# Mutating a minibinder against a UspA family protein

The target is a nucleotide-binding universal stress protein of the UspA family, from Brockia lithotrophica. The binding site spans a strand near its C-terminus, neighbouring helices and loops, and its N-terminus.

Target sequence: MFRRIVVATDGSEGAGKAVRYVAEKLCEGDVRVALVRVTSPLPRYIFTEFMVPDLDPQGVVEKRTRDEVEEDAAPLRERGIPYEVYVEVGDPASEVVRRAREFGADLIVVGRRGLNPLQEIFLGSVSQRILHLSEIPVLVIH

Starting binder, a 73-residue minibinder: GPYRLDGPMYMVLIPAELPYITYAKTKEQAEETAKNMKELTGHEVMIAEITTEEDAKKAYEEAKKKAEELAAQ

In silico complex, binder last:
Amino acid sequence: MFRRIVVATDGSEGAGKAVRYVAEKLCEGDVRVALVRVTSPLPRYIFTEFMVPDLDPQGVVEKRTRDEVEEDAAPLRERGIPYEVYVEVGDPASEVVRRAREFGADLIVVGRRGLNPLQEIFLGSVSQRILHLSEIPVLVIH
Amino acid sequence: GPYRLDGPMYMVLIPAELPYITYAKTKEQAEETAKNMKELTGHEVMIAEITTEEDAKKAYEEAKKKAEELAAQ
Repeated sequence: MFRRIVVATDGSEGAGKAVRYVAEKLCEGDVRVALVRVTSPLPRYIFTEFMVPDLDPQGVVEKRTRDEVEEDAAPLRERGIPYEVYVEVGDPASEVVRRAREFGADLIVVGRRGLNPLQEIFLGSVSQRILHLSEIPVLVIH
Repeated sequence: GPYRLDGPMYMVLIPAELPYITYAKTKEQAEETAKNMKELTGHEVMIAEITTEEDAKKAYEEAKKKAEELAAQ
């Protein structure tokens, strides 16, 4: 049985399918889920004189992003499945792997439009890095 | 050209749930994943050892054929 599942979400239709599949099929017994969304850092020009010092643009993006992930989490909430939401900033593949290791994941789930369809689906960077670094199996929802 | 690994990897396929596919680095992980998936889904599960993209395509087509056979029953 899987005990700790990471789902990489990018806000796409595939991310919604991934969360639903996990909630409906994989969550039996004592299971915990982490939904991980990775965003790009905001460009420095966003922190111009007009927006500094009284603005927190990164915090605004984080809150909006977290709300979007919470919408994707509906199948988990409806079934009473414990979950956590992580909004990371950085390289998508690197941050998903790092969080999965910290969470103690025994499965990583990626939707069709997760990190990069061509690189994520086959022997691409995400699968190769996971298999190289942590031996965590990767379920791809194509 | 075809992608190459430092050794084989494994595809865990559920014909009834294609195209959902799990990839594992070791045979032991693939077997554990297959056991878990069979218990959780109730469906038959296939494991294929792959070293090239062609191997992966062949494994997928075999699972797809199996899915057609199951649907015809």

All structures and outcomes here are computed predictions, untested by experiment.

The binder's second strand pairs with the target strand around Val138 and Val140, while its first helix covers target Met1, Phe2 and Leu26. Each step mutates the running best, initially the starting design, and is compared with it. Mutations always refer to the binder.

## Step 1: Glu17Arg

Binder Glu17, in a loop, forms a salt bridge with target Lys25 and both hydrogen-bonds to and rests against target Tyr21. On this prediction, Glu17Arg would make binding weaker. The arginine finds no lasting partner, probably because a positive charge now sits where an acid complemented the lysine. Glu17 stays.

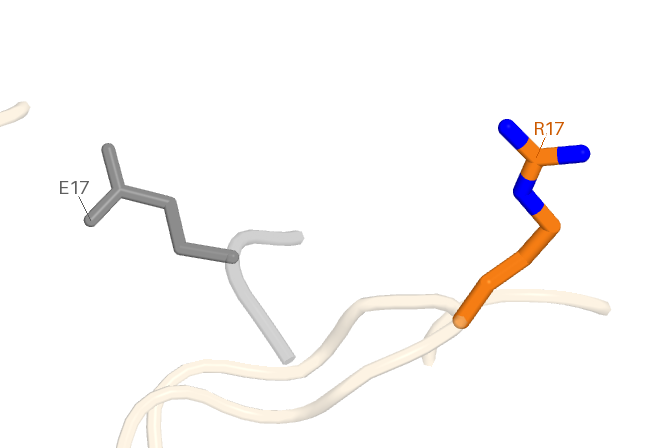
Glu17Arg overlaid with the old binder, with the old side chain gray and the new one orange; target residues, blue in the close-ups, are too distant to appear here. These views use one predicted model apiece and draw its polar contacts as dashes; the text counts only contacts that most of the models share.

## Step 2: Tyr3Arg

Binder Tyr3, in the N-terminal loop, hydrogen-bonds to target Gln128. Once Tyr3Arg is made, the binder is expected to grip the target about as tightly as the running best does. Arg3 makes no stable contact, suggesting that the lost bond contributes little. The mutation is not kept.

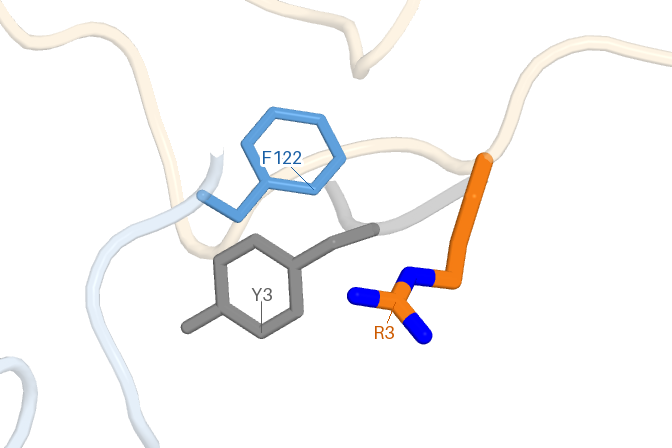
Tyr3Arg overlaid with the old binder, near target Phe122.

## Step 3: Thr33Asp

Binder Thr33, in the first helix, only grazes target Phe2 and Pro137. Judged against the running best, Thr33Asp confers greatly diminished predicted binding. The variant cannot be placed reliably on the target. A charge beside these nonpolar residues is probably costly, and aspartate also suits helices poorly. Thr33 stays.

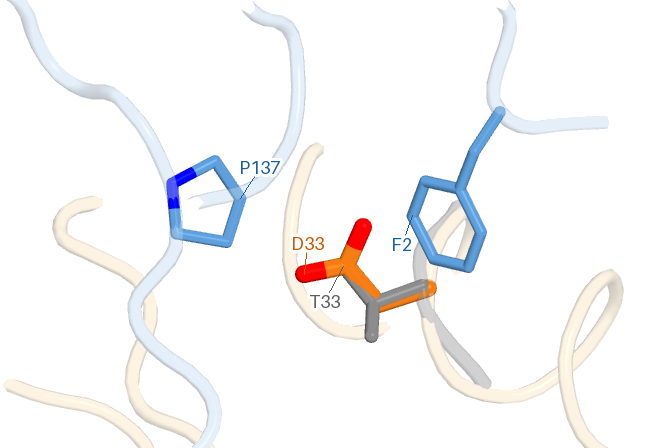
Thr33Asp laid onto the earlier pose, with target Phe2 and Pro137.

## Step 4: Tyr23Ser

Binder Tyr23, on the second strand, pairs its backbone with target Val138, lies against target Val140 and hydrogen-bonds to the backbone of target Ile121. Predicted binding by the Tyr23Ser variant trails that of the running best by a wide margin. No dependable binding mode emerges. Serine could still pair through its backbone, so the likely loss is the ring's surface and reach. Tyr23 stays.

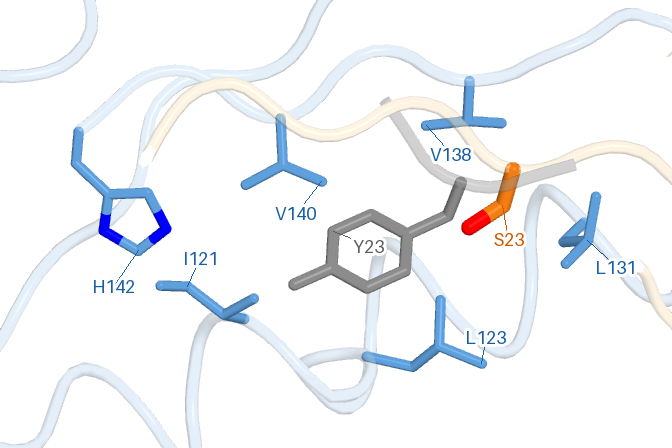
Tyr23Ser among target Ile121, Leu123, Leu131, Val138, Val140 and His142.

## Step 5: Lys25Met + Met37Val

Binder Lys25, in a loop, leans on target Leu131, and binder Met37, in the first helix, meets target Phe2 and Leu26. Introducing Lys25Met + Met37Val is predicted to lower binding sharply. The modelled arrangement becomes uncertain. Valine may be too short for the hydrophobic patch, and methionine lacks lysine's amine, but the effects cannot be separated. Neither is kept.

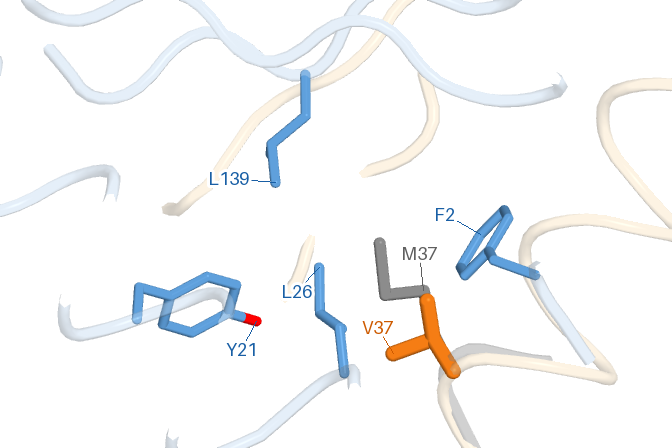
Met37Val laid onto the earlier pose, with target Phe2, Tyr21, Leu26 and Leu139.

## Step 6: Tyr23Glu + Asn36Tyr

Binder Tyr23 contacts target Ile121, Val138 and Val140. Binder Asn36, in the first helix, sits against target Met1 and Phe2 and hydrogen-bonds to that methionine's backbone. On this prediction, Tyr23Glu + Asn36Tyr would make binding much weaker. The complex has no trustworthy pose. Putting a charge in place of the ring at 23 could be enough, though added bulk at 36 may contribute. Both are discarded.

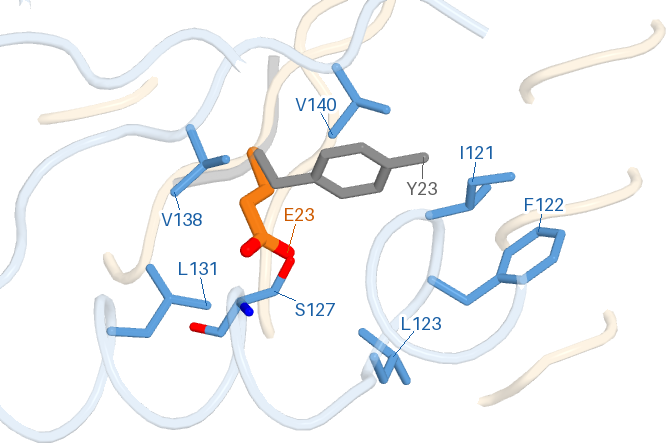
Tyr23Glu laid onto the earlier pose, with target Ile121, Leu123, Leu131, Val138 and Val140.

## Step 7: Ile21Phe

Binder Ile21, on the second strand, pairs with target Val140 through its backbone. Once Ile21Phe is made, the binder is expected to grip the target far more loosely than the running best does. Its placement is no longer reliable, perhaps because a rigid ring cannot fit where the strands must approach closely. The mutation is dropped.

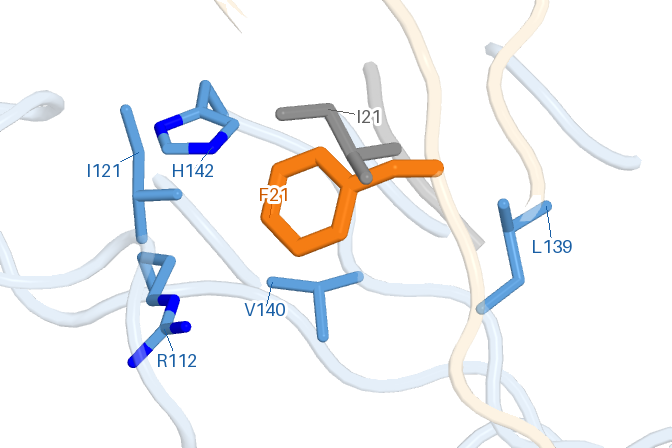
Ile21Phe beside target Arg112, Ile121, Leu139, Val140 and His142.

## Step 8: Asn36Trp

Binder Asn36 touches target Met1 and Phe2 and bonds to the Met1 backbone. Judged against the running best, Asn36Trp confers much poorer modelled binding. No convincing complex forms. Tryptophan probably cannot reproduce the small amide's bond and may crowd the target's N-terminus. Asn36 stays.

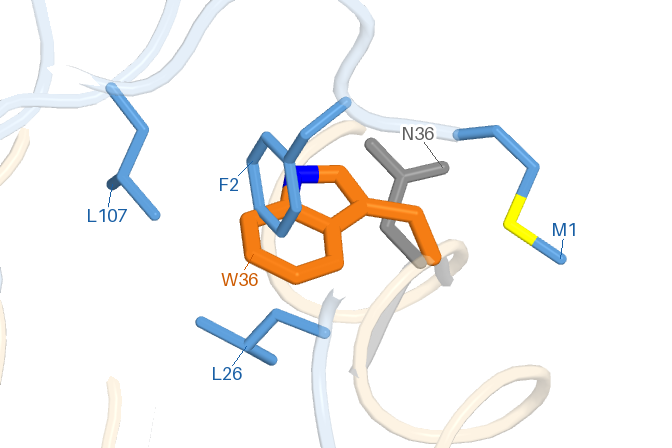
Asn36Trp laid onto the earlier pose, with target Met1, Phe2, Leu26 and Leu107.

## Step 9: Tyr3Arg + Thr22Val

Binder Tyr3 bonds to target Gln128, while binder Thr22, on the second strand, rests on target Pro137 and Leu139. Predicted binding by the Tyr3Arg + Thr22Val variant surpasses that of the running best.

Arg3 merely brushes target Phe122 and Gln128, and Val22 lies against target Leu139. Binder Lys25 gains a hydrogen bond to the backbone of target His132, and binder Gln29 now rests on target Pro137. Since Tyr3Arg alone changes little, Thr22Val is the likelier contributor. Valine keeps threonine's strand-friendly branched shape but swaps its hydroxyl for a methyl, which should suit a nonpolar neighbour. Both mutations are carried forward.

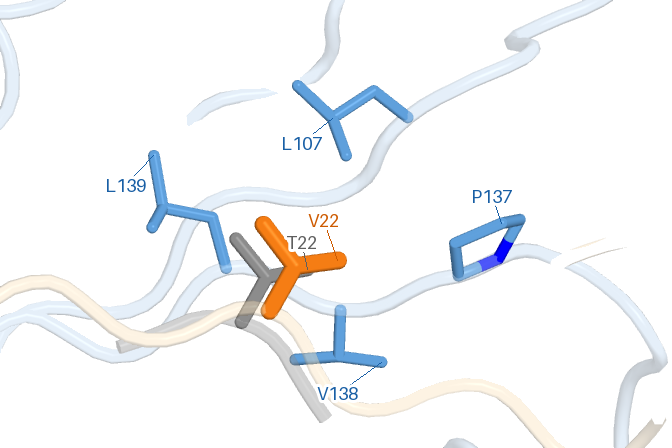
Thr22Val with target Leu107, Pro137, Val138 and Leu139.

## Step 10: Val22Phe + Asn36Val

Binder Val22 touches target Leu139, and binder Asn36 engages target Met1 and Phe2. Introducing Val22Phe + Asn36Val is predicted to lower binding substantially.

Phe22 reaches target Phe2 and Leu107 as well as Leu139. Val36 keeps its neighbours but loses the hydrogen bond, and binder Lys25 loses its bonds to the backbone of target Leu131 and His132. The extra hydrophobic contact apparently fails to compensate, though either mutation could be responsible. Neither is kept.

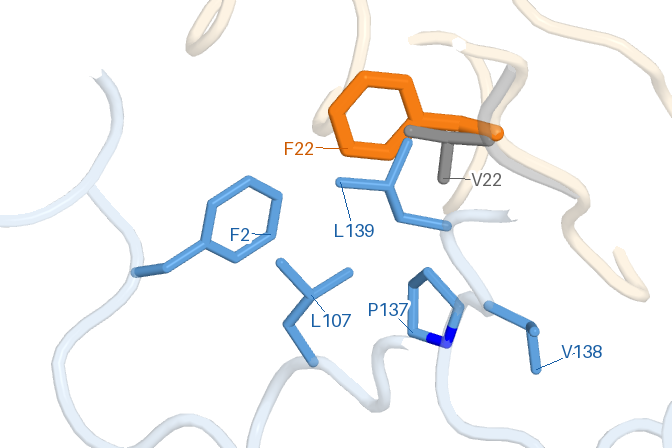
Val22Phe with target Phe2, Leu107, Pro137, Val138 and Leu139.

## Step 11: Ile21Ala

In the running best, binder Ile21 pairs with target Val140 and also presses against target His142. On this prediction, Ile21Ala would make binding stronger.

Ala21 keeps the backbone pairing and gives up the histidine contact. Binder Met11 and Glu53 gain contacts with target Phe122, and binder Tyr20 with target Leu139. In this setting, less bulk may let the surrounding surfaces settle together. Ala21 joins Arg3 and Val22 in the running best.

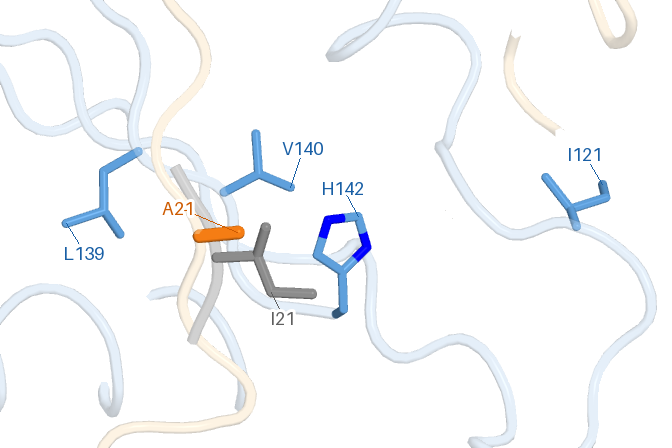
Ile21Ala with target Ile121, Leu139, Val140 and His142.

## Step 12: Tyr60Leu

Binder Tyr60, in the second helix, lies against target Phe122 and His142. Once Tyr60Leu is made, the binder is expected to grip the target more loosely than the running best does.

Leu60 touches only the phenylalanine. Binder Arg3 and Glu53 gain bonds to target Gln128, but binder Met11 leaves target Phe122, and Glu53 loses its bonds to the backbone of that target loop. Leucine is probably too short to span the site as tyrosine does. Tyr60 stays.

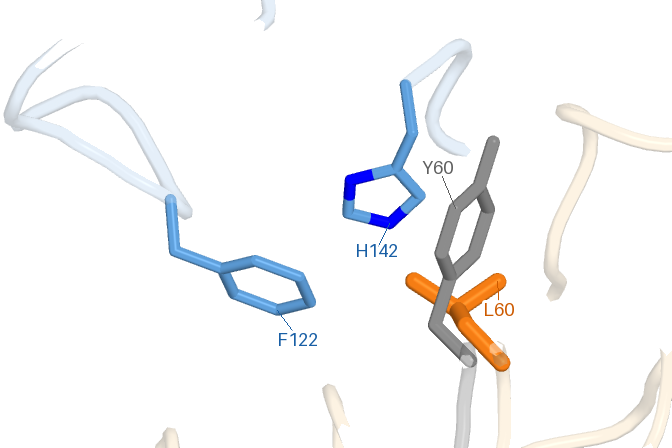
Tyr60Leu with target Phe122 and His142.

## Step 13: Glu17Leu + Val22Ser

Binder Glu17 bonds to target Tyr21 and Lys25, and binder Val22 covers target Leu139. Judged against the running best, Glu17Leu + Val22Ser confers severely diminished predicted binding. The variant has no well-defined position on the target. Removing an acid from a polar site and making a nonpolar contact polar could each be costly. Both are discarded.

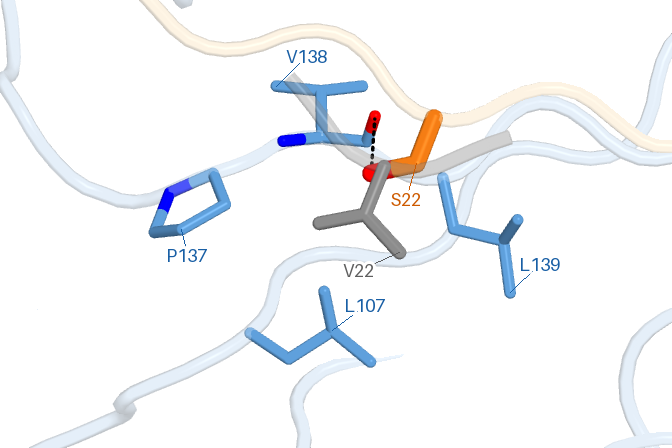
Val22Ser with target Leu107, Pro137, Val138 and Leu139.

## Step 14: Ala21Leu + Asn36Phe

Binder Ala21 pairs with target Val140, while binder Asn36 bonds to target Met1 and touches target Phe2. Predicted binding by the Ala21Leu + Asn36Phe variant falls far behind that of the running best.

Leu21 keeps the pairing and reaches target His142. Phe36 touches the same residues as asparagine but without the hydrogen bond, and binder Tyr23 loses contact with target Leu131. Bulk at 21 and the missing amide at 36 are both plausible causes. Neither mutation is kept.

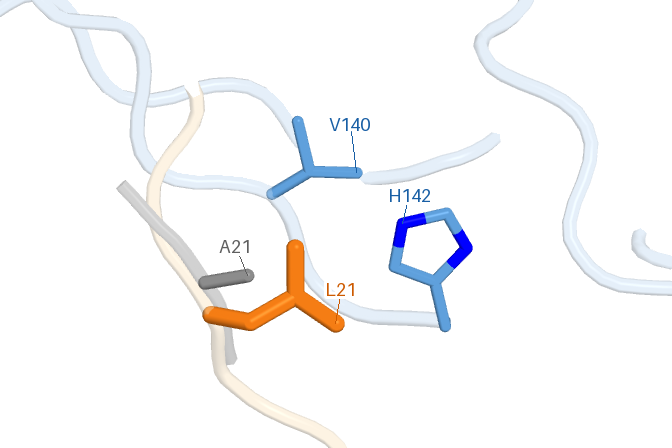
Ala21Leu with target Val140 and His142.

## Step 15: Pro19Asp + Ala21Ile

Binder Pro19, in the loop before the second strand, rests on target His142 and shares a backbone hydrogen bond with it. Binder Ala21 pairs with target Val140. Introducing Pro19Asp + Ala21Ile is predicted to leave binding essentially intact.

Both backbone pairings survive. Asp19 forms a salt bridge with target Lys17, and Ile21 takes over the side-chain contact with target His142, while binder Tyr20 leaves target Leu139. Gains and losses seem to balance, and the running best is unchanged.

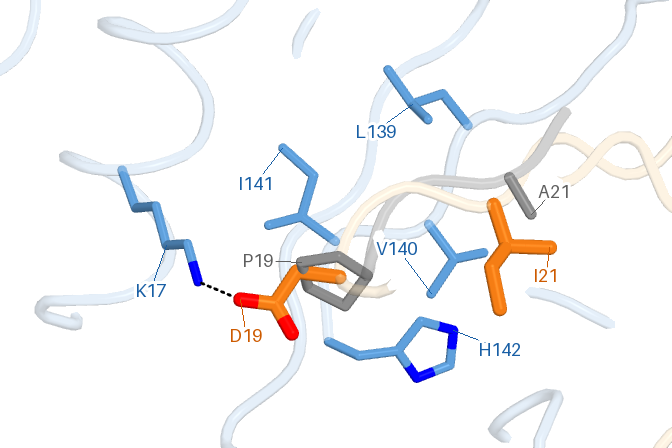
Pro19Asp + Ala21Ile with target Lys17, Leu139, Val140, Ile141 and His142.

## Step 16: Pro19Asp

Binder Pro19 meets target His142 through both its ring and its backbone. On this prediction, Pro19Asp would make binding weaker.

Only the backbone bond remains, and no salt bridge to target Lys17 appears. Binder Glu17 also loses its bridge to target Lys25. Comparison with step 15 suggests that Ile21 compensates for the missing proline, perhaps by covering the histidine, so the preferred size at 21 depends on its neighbours. Pro19 stays.

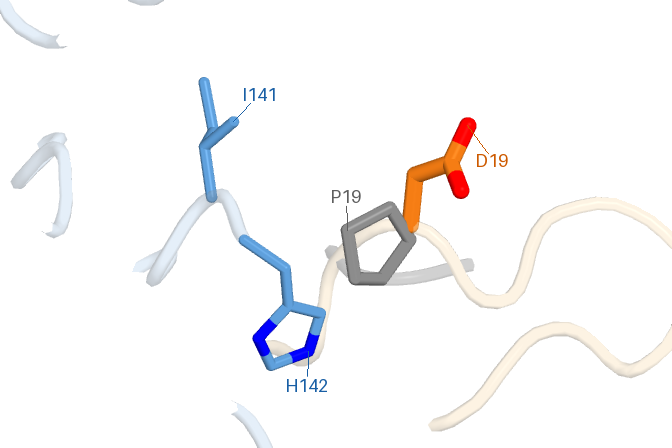
Pro19Asp with target Ile141 and His142.

## Step 17: Glu17Phe + Pro19Leu

Binder Glu17 bonds to target Tyr21 and Lys25, and binder Pro19 lies against target His142. Once Glu17Phe + Pro19Leu is made, the binder is expected to hold the target much more loosely than the running best does.

Phe17 makes no persistent contact, and Leu19 keeps only the backbone bond. Binder Tyr23 also loses target His142. Hydrophobic bulk seems a poor substitute for the acid and the rigid ring, although their separate shares are unknown. Neither mutation is kept.

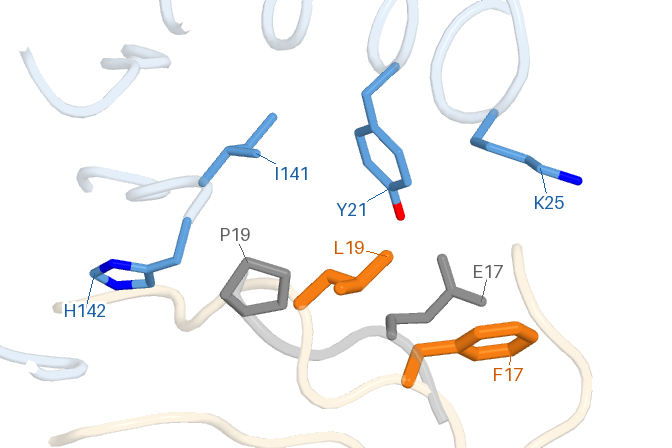
Glu17Phe + Pro19Leu with target Tyr21, Lys25, Ile141 and His142.

## The resulting design

The overall best comes from step 11 and carries Tyr3Arg + Ile21Ala + Thr22Val. It is predicted to bind better than the starting design, with a confidently modelled interface.

Final sequence: GPRRLDGPMYMVLIPAELPYAVYAKTKEQAEETAKNMKELTGHEVMIAEITTEEDAKKAYEEAKKKAEELAAQ

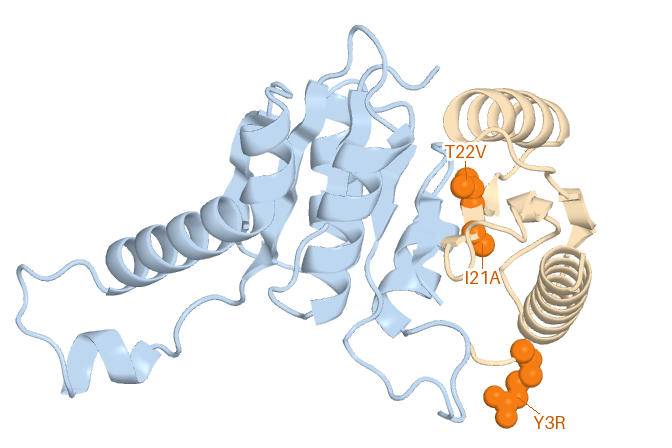
The final complex, with the target pale blue, the binder pale orange and the side chains that differ from the start as orange spheres.

## What this target wants from a binder

The predictions favor a binder strand paired with target Val138 and Val140. On that strand, they prefer alanine at 21 when proline occupies 19, a compact nonpolar valine at 22 against target Leu139, and tyrosine at 23 against target Leu123, Leu131, Val140 and His142.

Around the strand, they favor an acid at binder position 17 for target Tyr21 and Lys25, proline at 19 for target His142, and tyrosine at 60 spanning target Phe122 and His142. In the binder's first helix, a small amide at 36 suits the backbone of target Met1, while Met37 and Leu40 cover target Phe2 and Leu26. Binder Lys25 bonds to the target backbone around His132, although neither it nor Met37 is tested alone. Binder position 3 tolerates tyrosine or arginine.

The predictions argue against a positive charge at binder position 17, phenylalanine at 21, serine at 23, aspartate at 33, tryptophan at 36 and leucine at 60. Throughout, they favor matching size and polarity to the local surface over simply adding hydrophobic bulk.